# Minibinder design against an archaeal THUMP domain-containing protein

Target sequence: MTVLLVTCPVGREGDASLELEWALGNAKVKRTKWRGVLIVFTPLEKAEALKRIIEFETSAIFKITPLDVLVKSDRDEIINIGFELAKTKIKEGDSFAVRCRKRGNKIKSSKDIEIELGGKIKEELNAVVNLSNPKWTVVIEILGTKTGIGILMQEEFIKKDIHF

Starting binder: MSLAEILREMRKLKEKYSSIRVVELAVRNLFKHFRDYLTEEELRELREIKREADYYIRRGEDSDEVYYRAREFVRRVARK

All structures and binding outcomes here are computed predictions, untested by experiment.

## K12A/L13M/Y17V/A26P

Binder K12 hydrogen-bonds to the target's G25 backbone, while L13, Y17 and A26 together cover target S17, L18, E21 and W22. Under these changes, predicted affinity falls sharply. No reliable pose emerges. Proline may disrupt helix 2, but its effect is not isolated.

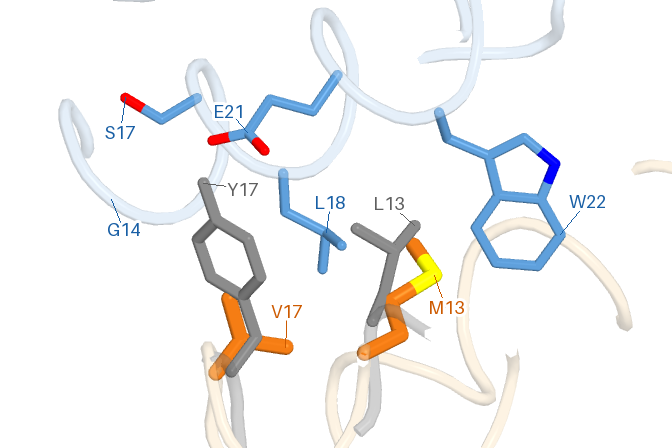
L13M/Y17V overlaid on the parent's pose near target L18, E21 and W22, with old side chains gray, new ones orange and target residues blue. Each close-up shows one of several predicted models, with close polar atoms joined by dashes; the text follows the consensus of the predictions, so the two can differ.

## R28K

R28, on binder helix 2, rests against target E57. The predicted effect of lysine, judged against the parent sequence, is weaker binding. K28 keeps that contact and adds a hydrogen bond to target S59, so the contacts do not explain the loss.

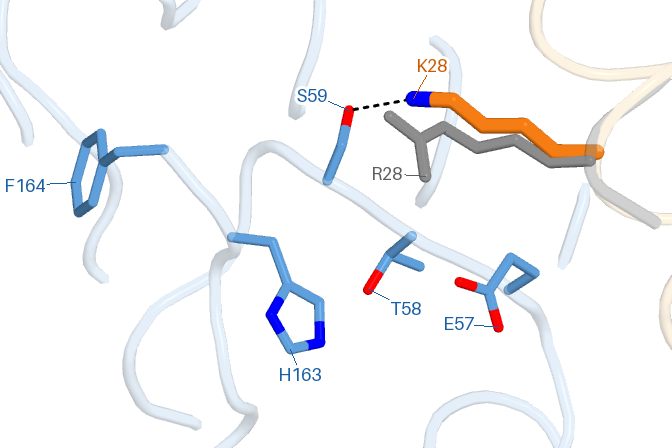
R28K beside target E57, T58 and S59.

## Y17A/V22R/L25M/N29W

Binder Y17 and V22 touch target L18, L25 lies against target L18, E19, W22 and F56, and N29 hydrogen-bonds to the target's E57 backbone. This variant ends up binding far worse in the prediction. Its placement is uncertain; arginine and tryptophan may crowd the interface.

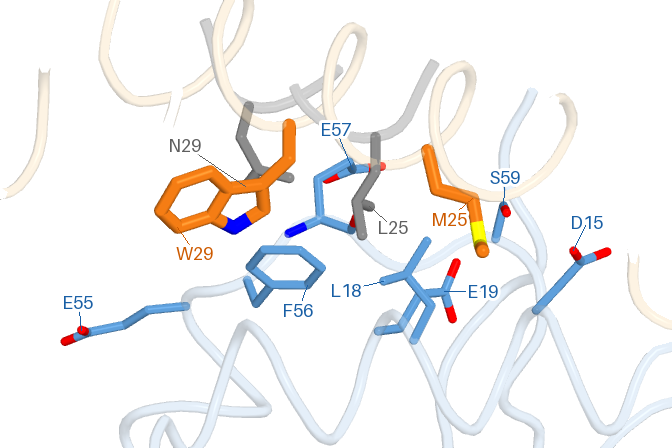
L25M/N29W near target L18, E19, F56 and E57.

## I6F/L25A/H33F/V66T

Binder I6 and L25 touch target W22, H33 hydrogen-bonds to the target's E55 backbone, and V66 makes no lasting contact. Swapping in these changes leaves a much weaker predicted binder. The pose shifts: F6 and F33 meet target F56, while A25 touches only target T58. Shrinking the central leucine plausibly removes an anchor.

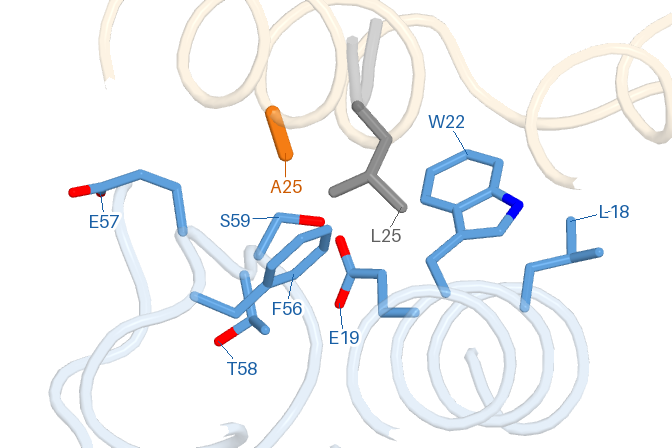
L25A near target L18, W22, F56 and T58.

## I6F

I6, on binder helix 1, lies against target W22. Once phenylalanine alone is introduced, the binder is predicted to bind more tightly. F6 keeps the contact, and binder M1 and V22 also reach the tryptophan. An aromatic ring probably covers the indole better. This variant becomes the parent sequence.

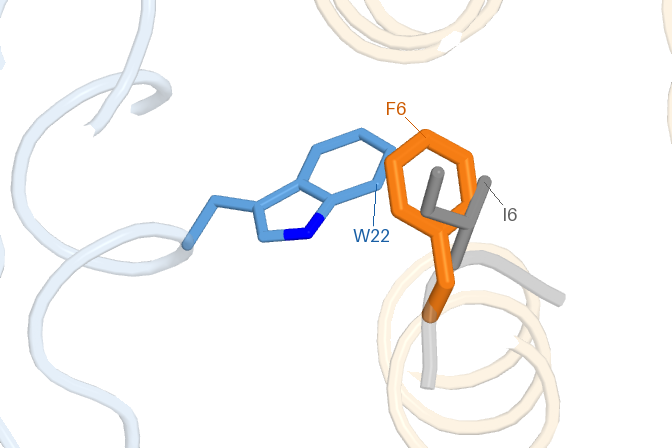
I6F beside target W22.

## L25Q

Binder L25 spans target L18, E19, W22 and F56. Under L25Q, computed affinity drops steeply. Glutamine gains a hydrogen bond to the target's E57 backbone but loses target E19 and F56. The bond apparently cannot replace leucine's fit against this largely hydrophobic patch.

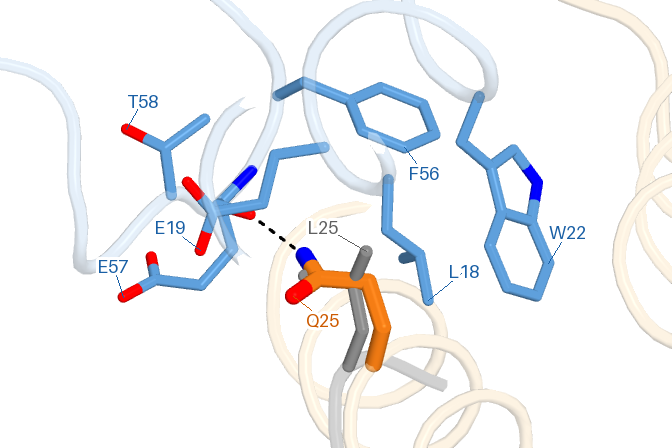
L25Q among target L18, W22, F56 and E57.

## E9A/M10F/V22I/L25N

All these binder positions touch target W22, and V22 and L25 also meet target L18. The predicted effect is roughly neutral, and the parent sequence stays. N25, unlike glutamine, retains target F56, and binder R28 gains a salt bridge to target E19. The accompanying changes may offset the loss of leucine.

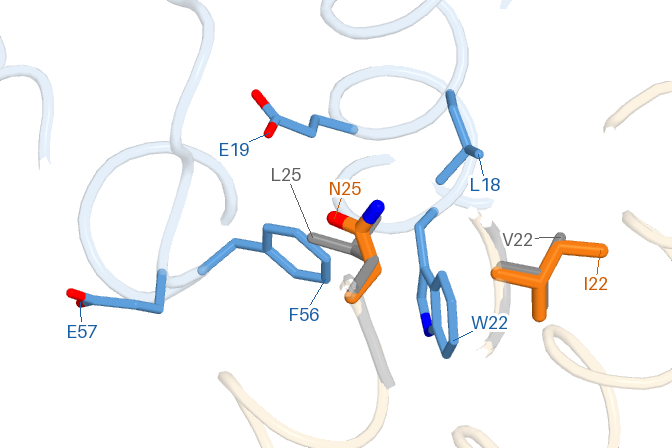
L25N/V22I near target L18, W22 and F56.

## R47E/E72D

Binder R47, on helix 3, and E72, on helix 4, have no persistent target contact. With this pair, the binder ends up with better predicted binding. Neither replacement reaches the target, though binder L13 now touches target E21. The cause is unclear and presumably indirect. Both changes are carried forward.

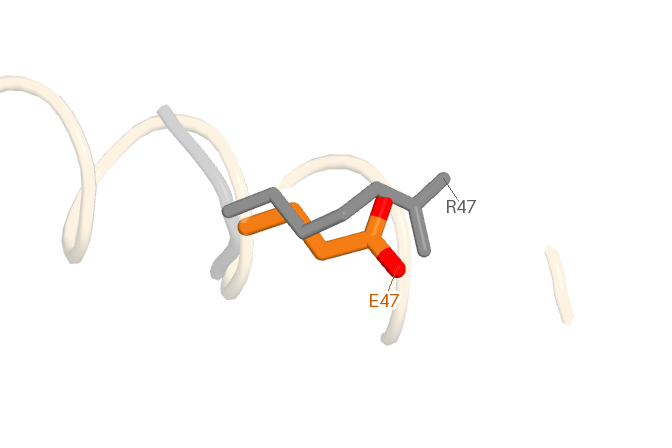
R47E, with no target residue close enough to show.

## R11E/K32R/H33F/E61R

Binder K32 forms a salt bridge with target E57, and H33 hydrogen-bonds to the target's E55 backbone; R11 and E61 make no stable contact. Swapping in this set gives a stronger predicted binder. R32 gives up the salt bridge and takes over the backbone bond, while F33 lies against target E55 and F56. This division of polar and nonpolar roles may help, though no single change can be credited. The variant becomes the parent sequence.

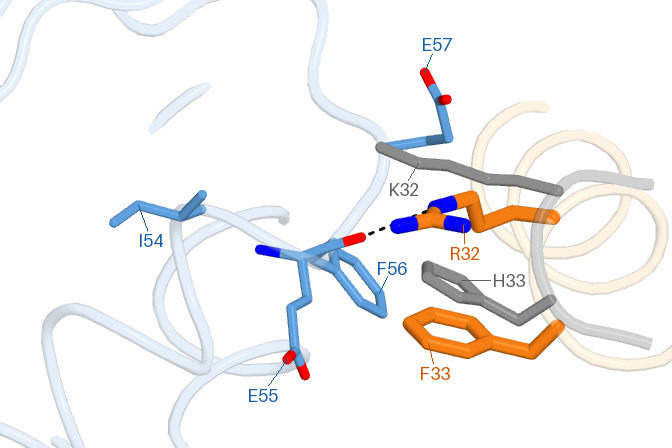
K32R/H33F beside target E55, F56 and E57.

## K16E/Y17R

Binder K16 forms a salt bridge with target E21. Y17, in the adjoining loop, hydrogen-bonds to that glutamate and covers target S17 and L18. Once both change, the modelled binder is weaker. E16 disengages, while R17 supplies a replacement salt bridge but loses target S17. The original pair probably covers this helix more fully.

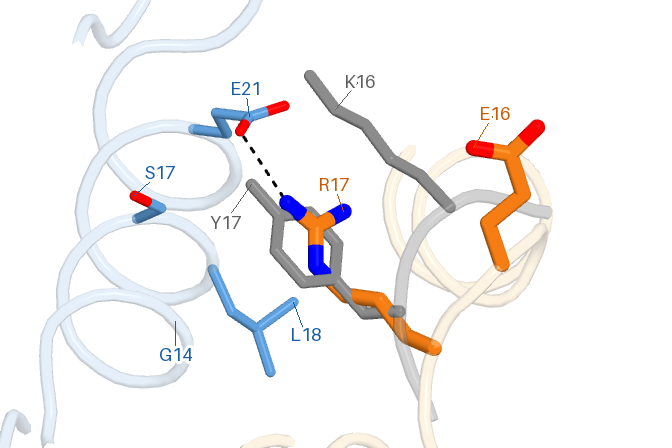
K16E/Y17R near target S17, L18 and E21.

## F6I/V22I/N29Q/F33H

Binder F6 and V22 touch target W22, while N29 and F33 flank target F56. Under these changes, predicted affinity hardly moves, and the parent sequence stays. Q29 preserves the bond to the target's E57 backbone, and H33 reclaims the bond to target E55 from binder R32. Both phenylalanines appear dispensable in this combination.

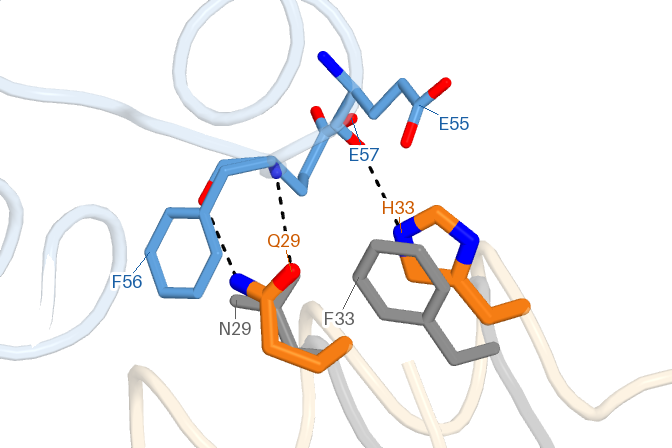
N29Q/F33H beside target E55, F56 and E57.

## F6Y/R28D

Binder F6 contacts target W22, and R28 contacts target E57. The predicted effect of this pair is a large reduction in binding. Both contacts persist, but binder L13 loses target E21. Aspartate may be repelled by target E57, or the tyrosine hydroxyl may fit poorly.

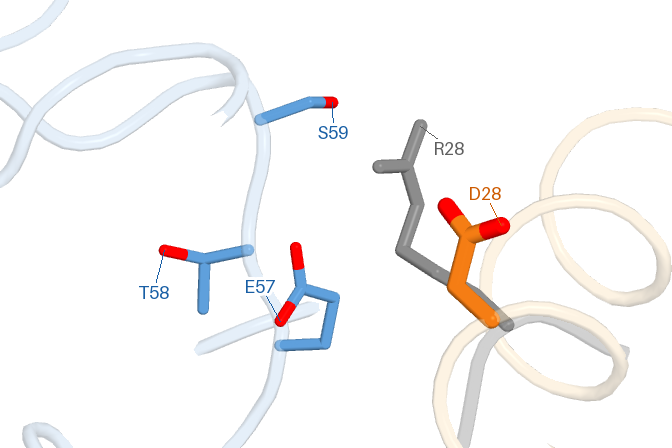
R28D near target E57, T58 and S59.

## F6L

Binder F6 sits against target W22. As for leucine here, the binder is predicted to bind far worse. L6 still touches the tryptophan, while binder L13 slips off target E21. Since isoleucine was tolerated alongside other changes, shape and context may matter as well as aromaticity.

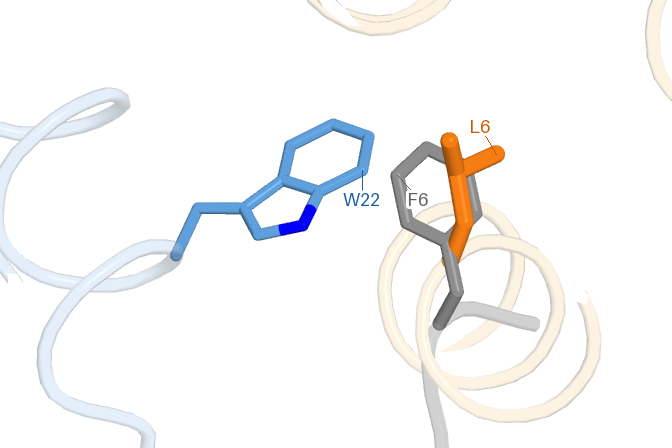
F6L beside target W22.

## F6Q/L25M/A26V/F33L

Binder F6, L25 and A26 surround target W22, and F33 meets target E55 and F56. Swapping in these changes leaves a far weaker modelled binder. Q6 hydrogen-bonds to the tryptophan, and M25 and V26 keep their predecessors' partners. However, L33 disengages and binder N29 loses target E57, suggesting a looser hold on that loop.

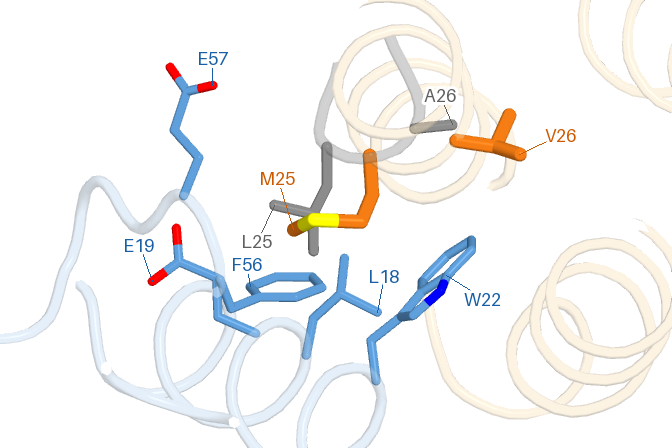
L25M/A26V near target L18, W22 and F56.

## E9L/L13E/R28K/N29Q

Binder E9 and L13 touch target W22, with L13 also meeting target L18 and E21; R28 and N29 contact target E57. Once these changes are introduced, predicted binding is much weaker. L9 adds target G25, and K28 and Q29 stay engaged. E13 loses the tryptophan and sits near target E21, where repulsion is a likely contributor.

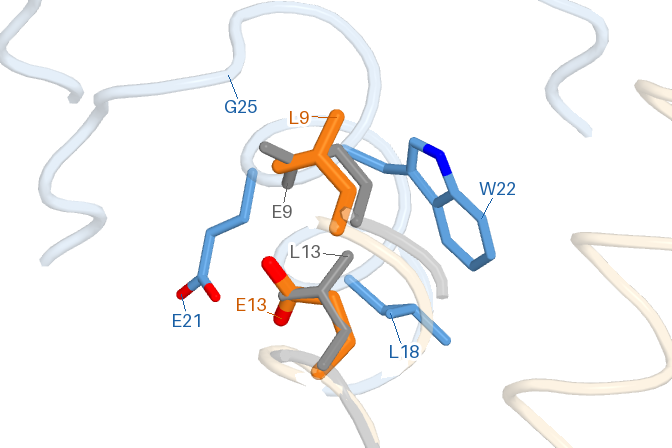
E9L/L13E near target L18, E21, W22 and G25.

## F6L/Y17F/R21D/R32N

Binder F6 touches target W22, Y17 and R32 hydrogen-bond to target E21 and E55 respectively, and R21 forms a salt bridge with target D15. Under this set, expected affinity falls heavily. No dependable pose is found. F6L is already costly alone, and D21 could repel target D15.

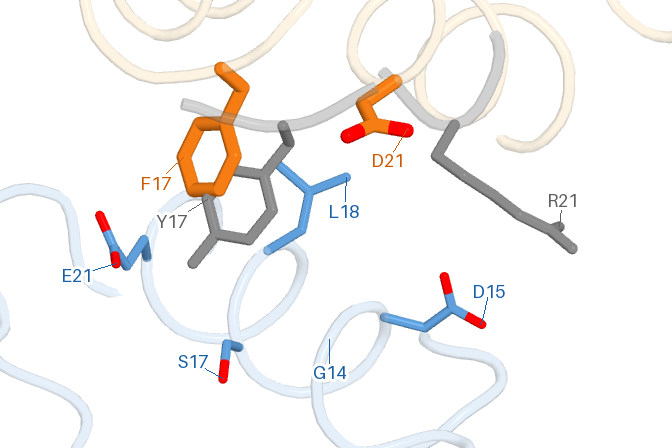
Y17F/R21D near target D15, L18 and E21.

## R28L

Binder R28 leans on target E57. The predicted effect of leucine is about neutral, so the parent sequence stays. L28 only grazes the glutamate, suggesting that neither this contact nor a positive charge here is essential.

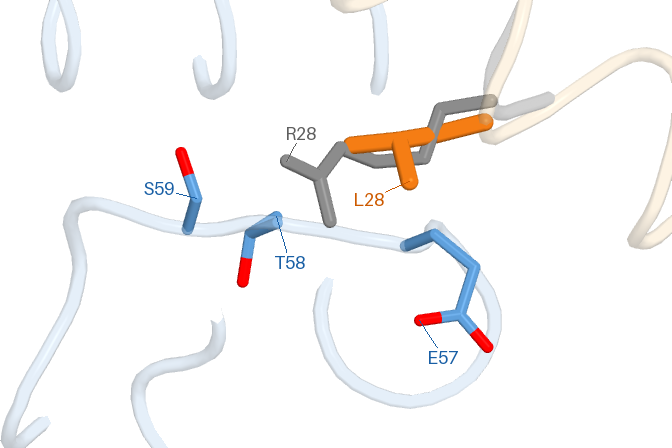
R28L near target E57, T58 and S59.

## Resulting design

The best design carries I6F/R11E/K32R/H33F/R47E/E61R/E72D. It is predicted to bind far better than the starting binder, with a confidently modelled interface.

Final binder: MSLAEFLREMEKLKEKYSSIRVVELAVRNLFRFFRDYLTEEELRELEEIKREADYYIRRGRDSDEVYYRARDFVRRVARK

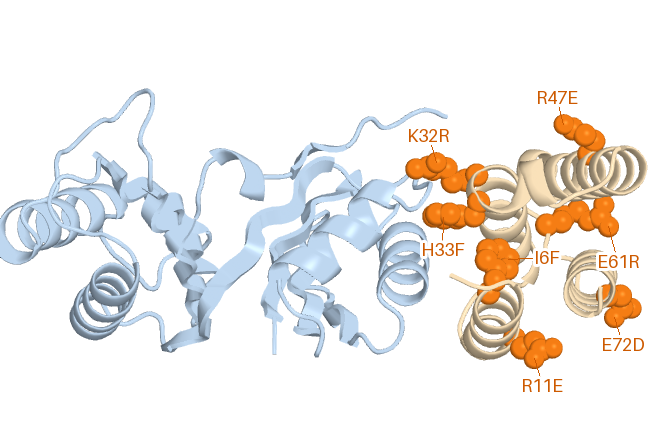
The final complex, with the target pale blue, the binder pale orange and side chains that differ from the start as orange spheres.

## What this target wants

The predictions favor nonpolar packing around target L18, W22 and F56, supplied by binder F6, M10, L13, V22, L25 and A26. Phenylalanine is the best-supported choice at position 6. Leucine suits position 25, although asparagine is tolerated in one combination.

Around that core, they favor partners for the target's acidic side chains: binder K16 and Y17 for target E21, and binder R21 for target D15. Along target E55 to E57, the favored arrangement is an amide at binder position 29, a backbone hydrogen-bond donor at 32 or 33, and a ring at 33.

The predictions argue against F6L, L25Q and R28K, each unfavorable alone. Acidic residues at binder positions 13, 16, 21 and 28, and proline within helix 2, are also best avoided, though these appear only alongside other changes. An added hydrogen bond does not by itself improve predicted binding.